# Tuning a minibinder against a soft coral S-crystallin 4-like protein

The target is S-crystallin 4-like, from Xenia sp. Carnegie-2017: MAILRFLPREHGFMPETSLEIALADGIVDQIQDCVLKVIKMWFTKSPEKEKVKQDLNDNYFPKNLSYFEKMFQKNCKGQTYFFGEKVTYADINFFCFVNGFILSGQLEVPPILANYPGLTKTYTAMLNEPKLQNYLKNRPKTDGR

The starting design is a 63-residue minibinder: GKSKKEKKSRRDILIDIIIQMDKLQQKLESAAERGEKTGGPFNPTEIILAIEAYFHFRAAMLR

The predicted pose of the binder on its target:
């Protein structure tokens, strides 16, 4: 298991308090579990893959998104990001999970976020960055998931 | 003002991190796509190396 590094600290993506850092680490650890579930599904052969994918979509993702939304609402201070006005590594990790692993880099807000207004807010704020939009528009499409 | 090399903003760094994460994720997608299309077993060494590259970068960039 990798020890967490201080790159967010070098670039100002750390939450401000020790409690917020502990909460962010918990969120990021759970996002890692979500990413690993998608990777496991990607490397499962059909027809078993379809059962795994359906269980992820019907049970695993709704459970985890509900947890992430609760954490967002408890800590966002009415603002755009998980821990307030400033983006942290929790928001970056969440965006990369949803956009990369659920959407394969598509320039859209996925339907799975429809019931999670806080998560939609941080995701959309990130998606609206002009440099990222330009990158995603030119991203090679992948196929086979 | 400062030169363009010295003006890489927090936002530019943020987006560059996201783009690099996506490029590593694309390598995982490509490996899965190749394995699915061939119908044979996935190469476990290739999968382990791709996963390790992704999570090593993630740990370095996101903590």
């Amino acid at each position: 298991m990798a020890i967490l590094r201080f790159l967010p600290r070098e670039h100002g993506f750390m939450p401000e308090t020790s409690l917020e850092i502990a909460l962010a680490d918990g969120i990021v650890d759970q996002i890692q579990d979500c990413v690993l579930k998608v990777i496991k599904m990607w490397f499962t052969k059909s027809p078993e893959k379809e059962k795994v994918k359906q269980d992820l979509n019907d049970n695993y993702f709704p459970k985890n998104l509900s947890y992430f939304e609760k954490m967002f609402q408890k800590n966002c201070k009415g603002q755009t990001y998980f821990f307030g006005e400033k983006v942290t590594y929790a928001d970056i990790n969440f965006f990369c999970f949803v956009n990369g692993f659920i959407l394969s880099g598509q320039l859209e807000v996925p339907p799975i976020l429809a019931n999670y207004p806080g998560l939609t807010k941080t995701y959309t704020a990130m998606l609206n960055e002009p440099k990222l939009q330009n990158y995603l528009k030119n991203r090679p499409k992948t196929d086979g998931r | 003002g400062k030169s363009k090399k010295e003006k890489k903003s927090r936002r530019d760094i943020l987006i560059d991190i996201i783009i690099q994460m996506d490029k590593l994720q694309q390598k995982l997608e490509s490996a899965a796509e190749r394995g699915e299309k061939t119908g044979g077993p996935f190469n476990p060494t290739e999968i382990i190396l791709a996963i390790e590259a992704y999570f090593h970068f993630r740990a370095a960039m996101l903590r």

The binder lays two helices, joined by a loop, across a largely helical surface. Its first helix starts beside the target's F13 and charged E129 and K131, crosses a hydrophobic patch around F95, C96 and L132, and passes Y135 and R139 on its way to W42 and F43. The second runs back past the target's I39 and Q32 to Y89 and I92.

All the structures and binding changes here are a computer model's predictions, not laboratory observations. Each mutant is compared with the parent, the best design up to that point. Substituted residues always belong to the binder, and the partners they touch belong to the target.

## The loop and the helix faces

The first mutant, P41→E, replaces a loop proline that has no lasting contact with the target. Predicted affinity rises, and this becomes the parent. The glutamate finds no partner either, and hydrogen bonds from the binder to the target's K45 and S46 disappear. The contacts don't explain the gain, though removing proline may let the loop settle differently.

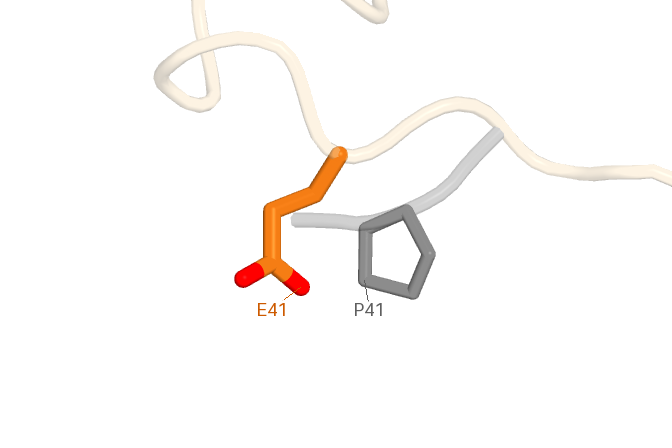
P41→E, with no target residue near enough to draw; in these close-ups the old side chain is gray, the new one orange and target residues blue. In every panel, a dashed line is a polar contact in that particular model; only those that persist from model to model count as bonds in the text.

Next come R10→M, Q26→R and I47→Y. R10 hydrogen-bonds to the backbone of the target's G12 and V87, Q26 hydrogen-bonds to Y135, and I47 rests on F43. The mutant ranks lower. The tyrosine adds contact with I39, but methionine cannot make arginine's hydrogen bonds, and R26 gives up Y135 while bringing a positive charge near the target's R139. Either could account for the drop.

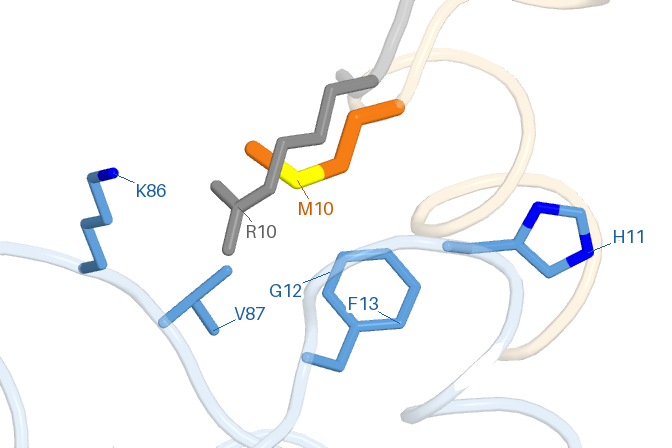
R10→M beside the target's H11, G12, F13, K86 and V87.

L28→Y, F55→Y and M61→R alter three hydrophobic contacts: L28 with I39, W42 and F101, F55 with Q32 and L36, and M61 with L7. The modelled interaction gets weaker. The binder shifts, and all three new side chains only graze the target. Larger, more polar groups may fit these greasy surfaces poorly.

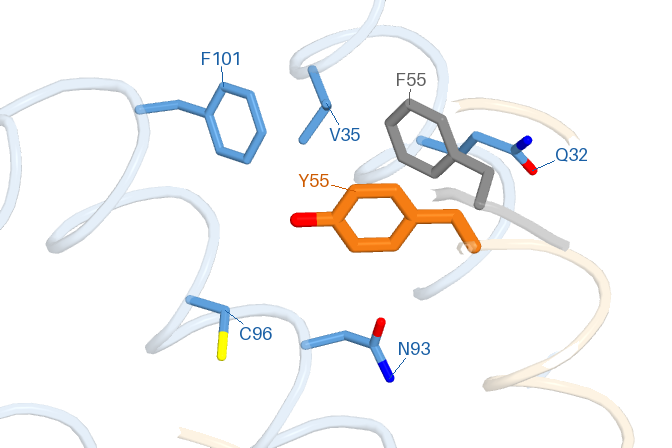
F55→Y, with the old binder laid onto the new pose, near the target's Q32, V35, N93, C96 and F101.

Another mutant combines I13→F, Q26→F, A31→G and E36→S. In the parent, I13 lies against H11 and F13, Q26 bonds to Y135, A31 touches F43, and E36 forms salt bridges with K49 and R145. Predicted affinity falls sharply. Position 13 keeps its partners, but the Y135 bond and E36's bridges go, and the binder's R10 loses its backbone bonds. Glycine hardly reaches F43 and may also loosen the helix.

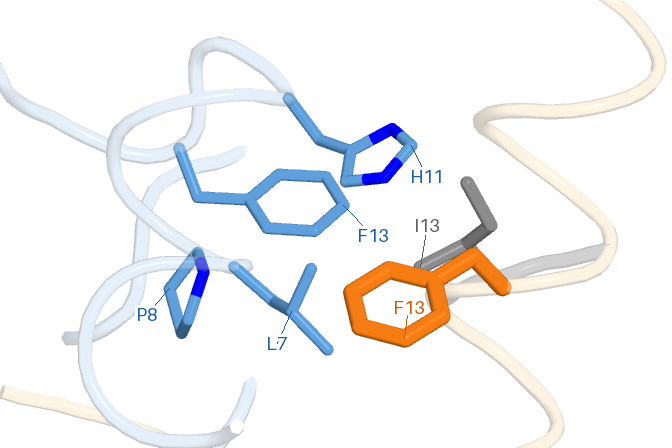
I13→F among the target's L7, P8, H11 and F13.

## The helix ends

L62→F enlarges a residue near the binder's C-terminus that, in the parent, only brushes L7 and P8. Predicted affinity is essentially unchanged, so the leucine stays. The ring does settle against Y89 and I92, but added contact need not mean a better design.

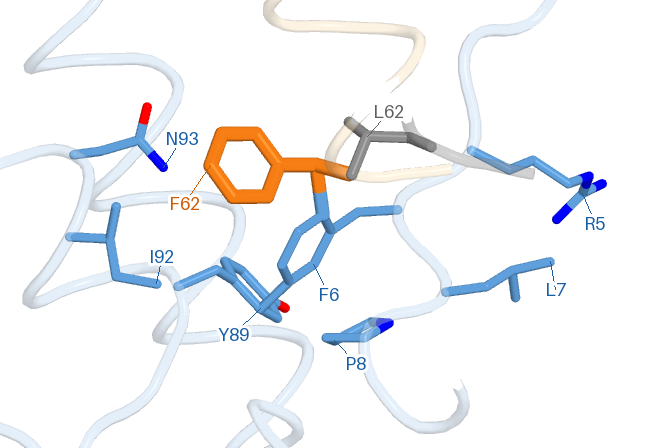
L62→F with the target's L7, P8, Y89, I92 and N93.

R10→E, I15→Y, I17→S and E33→K span the first helix. R10 holds the target backbone, I15 lies against E129, K131 and L132, I17 touches L7 and F13, and E33 sits near the like-charged D143. This mutant underperforms badly in silico. Y15 gains a hydrogen bond to E129 and K33 removes a charge conflict, but glutamate cannot donate R10's hydrogen bonds and serine loses I17's contacts. Those losses probably outweigh the gains.

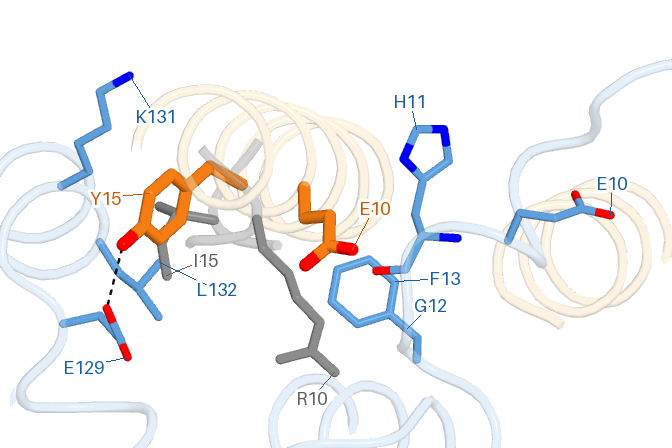
R10→E and I15→Y near the target's H11, G12, F13, E129, K131 and L132.

## Around the target's I39, W42 and F43

R11→K, L28→I and I47→E act on a salt bridge to E129, a leucine touching I39, W42 and F101, and an isoleucine against F43. The modelled interaction gets stronger, and all three are carried forward. Lysine keeps the bridge, E47 still touches F43, and I28 trades F101 for F43. The branched isoleucine may fit this corner better, though no substitution can be credited individually.

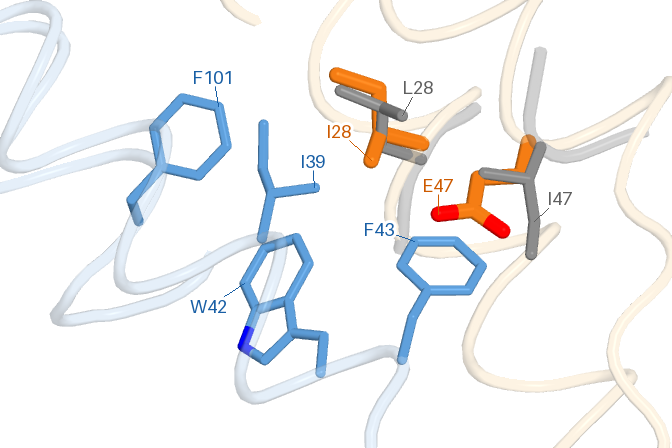
L28→I and I47→E around the target's I39, W42, F43 and F101.

Then come I13→Q, I17→L, Q25→W and I51→N. I13 and I17 both touch F6 and F13, Q25 hydrogen-bonds to R139 and the backbone of G100, and I51 meets I39. Predicted affinity is much lower. Tryptophan spreads across V38, I39 and W42, but the binder's I28 loses I39 and F43, suggesting crowding. N51 also leaves I39, and positions 13 and 17 keep only F13.

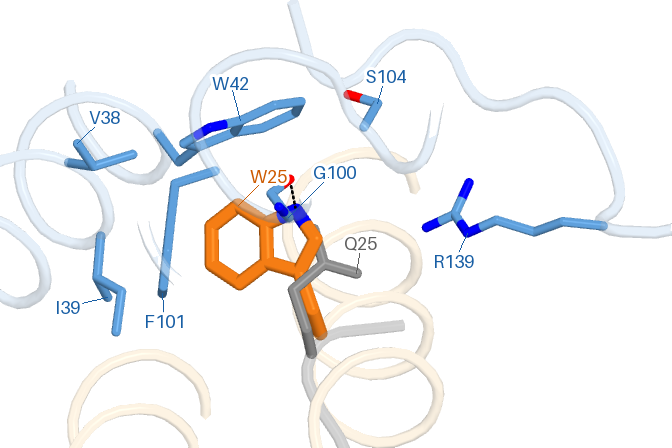
Q25→W among the target's V38, I39, W42, G100, F101 and R139.

## The central patch and the loop

K11→N, I18→Y and Q20→F replace the lysine paired with E129, an isoleucine nestled among F95, C96, M126 and L132, and a glutamine that skims I3. The mutant ranks far lower. N11 reduces the salt bridge to a hydrogen bond, and F20 finds no partner. Y18 bonds to N99 but loses M126, so the patch may prefer a compact, nonpolar side chain.

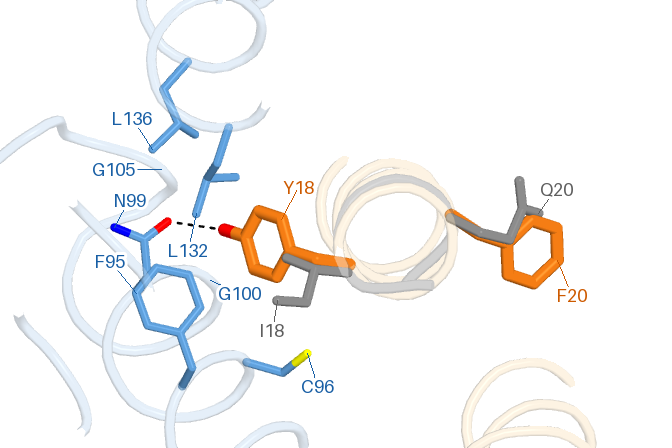
I18→Y and Q20→F, shown with the target's F95, C96, N99, G100 and L132.

F42→L changes just one loop residue, which lies against the target's F43 and T44. Predicted affinity falls. Leucine keeps F43 but not T44, and the binder's F55 loses V35. The broad aromatic ring probably covers this edge better and may help position the second helix.

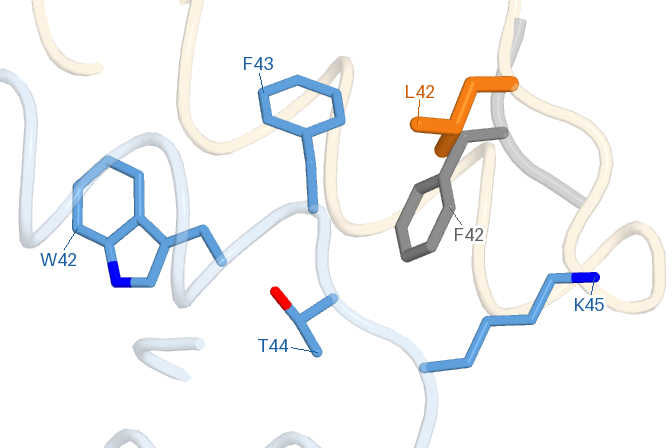
F42→L beside the target's W42, F43, T44 and K45.

## The polar rim and the flanking contacts

L14→M, E29→H, I51→K and L62→F arrive together. L14 sits among F13, V87, I92 and M126. E29 touches W42, hydrogen-bonds to S104 and T142, and forms a salt bridge with R145. I51 meets I39, while L62 now touches V28 and Y89. The mutant outperforms the parent in silico and takes its place.

M14 and K51 keep their predecessors' partners, F62 contacts Y89, I92 and N93, and H29 retains only W42. Exposed polar bonds compete with water, so E29's may have been worth little. The source of the gain is unclear, and L62→F made no real difference alone in an earlier parent.

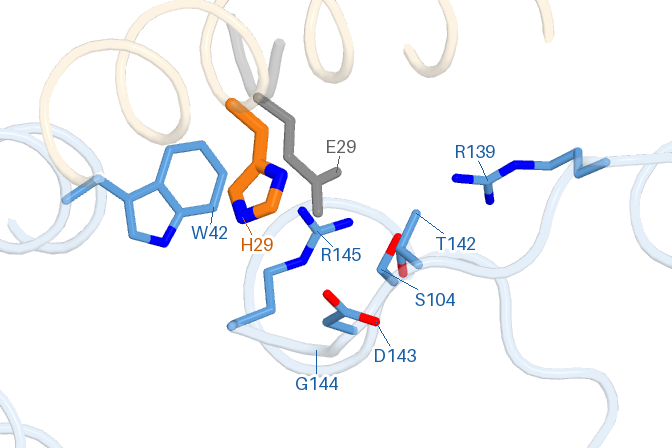
E29→H with the target's W42, S104, R139, T142 and R145.

Q25→R swaps a residue that now lies against W42, G100 and F101. The ranking hardly moves, and glutamine is kept. Arginine adds hydrogen bonds to T142 and the backbone of G100, but its charge approaches the target's R139, so the effects may cancel.

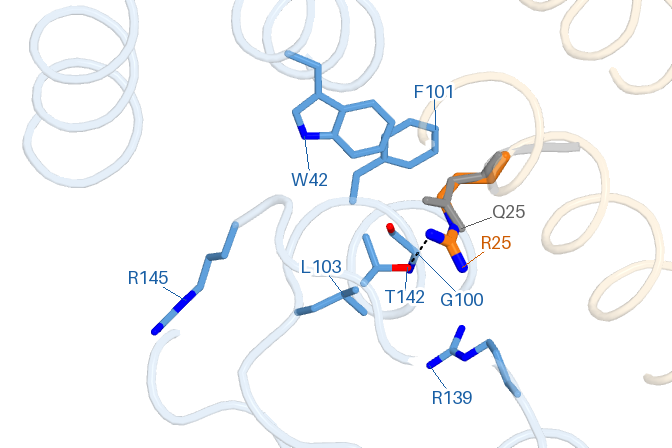
Q25→R near the target's W42, G100, F101, R139 and T142.

The next mutant carries R10→Q, D12→I, E47→R and F62→Y. R10 bonds to the backbone of H11, G12 and V87, D12 pairs with K131, E47 touches F43, and F62 rests on Y89, I92 and N93. The modelled interaction weakens. The binder moves, Q10 misses V87, I12 cannot form the salt bridge, and Y62 loses its hold, while R47 stays on F43. Loosening both chain ends is a plausible cause.

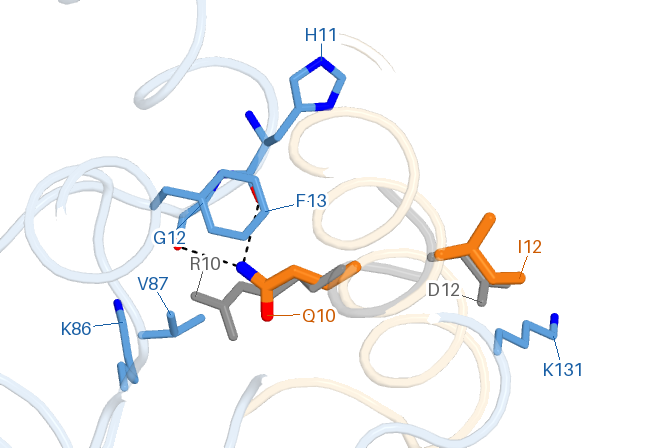
R10→Q and D12→I near the target's H11, G12, F13, V87 and K131.

K27→Q changes a first-helix residue with no persistent target contact. The two designs rank about level, and the parent stands. Glutamine makes no contact either, as fits a position outside the interface.

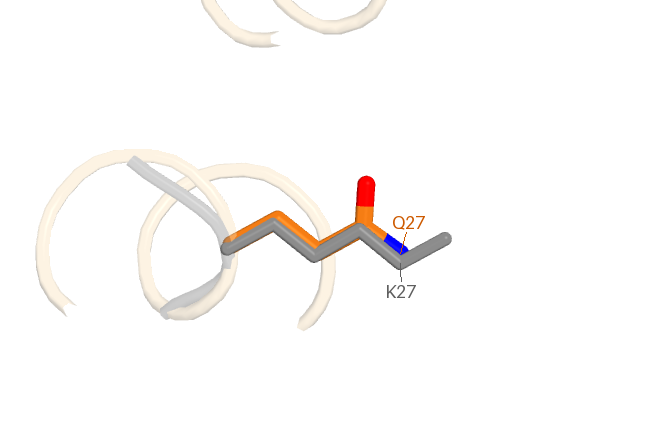
K27→Q, with no target residue close enough to be drawn.

## Along the first helix toward the target's F43

I13→A, I15→V and A31→R alter the contacts of I13 with H11 and F13, I15 with E129, K131 and L132, and A31 with F43. Predicted affinity is lower. Valine keeps the same partners, but A13 loses H11, R31 scarcely meets F43, and the binder's F55 slips off V35 and I39. Too little side chain at 13, or too much at 31, could be responsible.

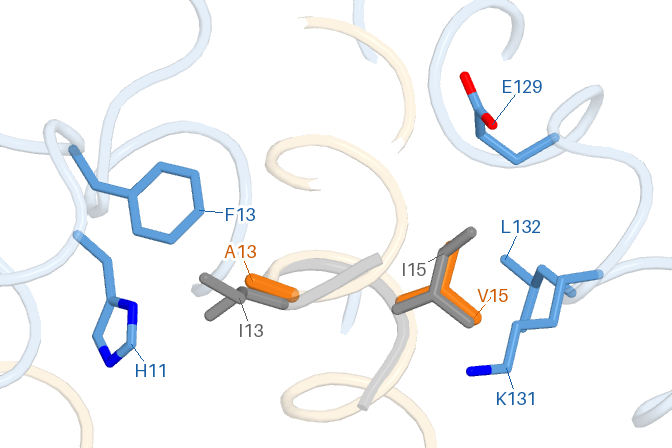
I15→V and I13→A with the target's H11, F13, E129, K131 and L132.

H29→I, A32→G, E47→D and Y54→N involve H29 against W42, A32 against W42 and F43, E47 against F43, and Y54 against V35 and F101. The modelled interaction gets much weaker. I29 keeps W42, but the binder shifts, G32 makes only a glancing contact, and the shorter D47 and N54 no longer hold the target. Several other contacts with F43 also go, suggesting that this corner depends on the binder's residues fitting as a group.

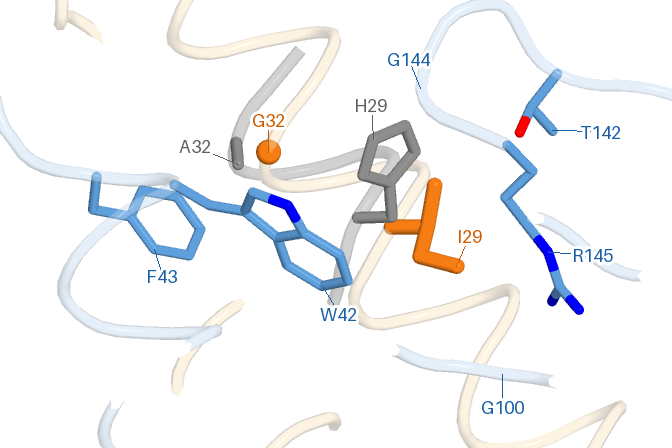
H29→I and A32→G near the target's W42, F43, G100, T142 and R145.

## What this target wants from a binder

The best design overall carries R11→K, L14→M, L28→I, E29→H, P41→E, I47→E, I51→K and L62→F: GKSKKEKKSRKDIMIDIIIQMDKLQQKIHSAAERGEKTGGEFNPTEEILAKEAYFHFRAAMFR

Its predicted affinity is far higher than the starting design's, and its interface is modelled with confidence.

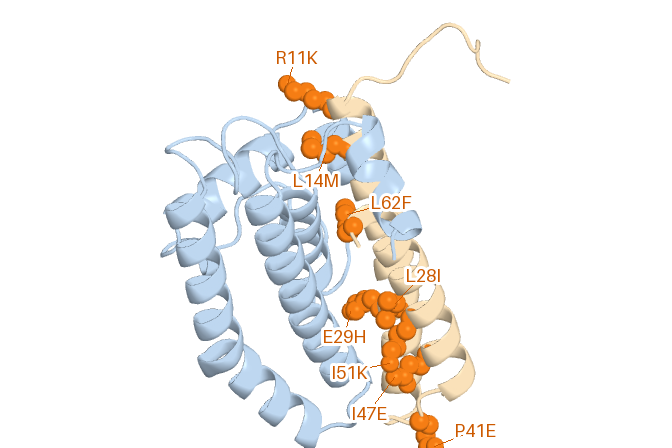
The final complex, with the target pale blue, the binder pale orange and side chains that differ from the start as orange spheres.

The predictions favor a close-fitting hydrophobic stripe along the first helix. The binder's I13, M14, I15 and I18 cover the target from F13 to L132, while I28 and the small A31 and A32 fit around W42 and F43. Aromatic residues continue the interface through the loop and second helix: F42 against the target's F43, and Y54 and F55 around V35. Only F42 is supported by a single substitution, so the other preferences are inferences from combined changes.

Among polar residues, the predictions favor arginine at 10 to bond with the target backbone, a positive charge at 11 for E129, a negative one at 12 for K131, and glutamine at 26 for Y135. The binder's D22, paired with R139, and R58, bonded to Q32 and N93, also sit in the interface but are never varied. Positions 47 and 51 accept long, charged side chains that still reach F43 and I39, and position 62 takes leucine or phenylalanine.

The lower-ranked mutants suggest avoiding glycine at 31 or 32, tyrosine at 18, 28 or 55, tryptophan at 25, and shorter side chains at 42, 47 or 54. Added positive charge near the target's R139 shows no predicted benefit.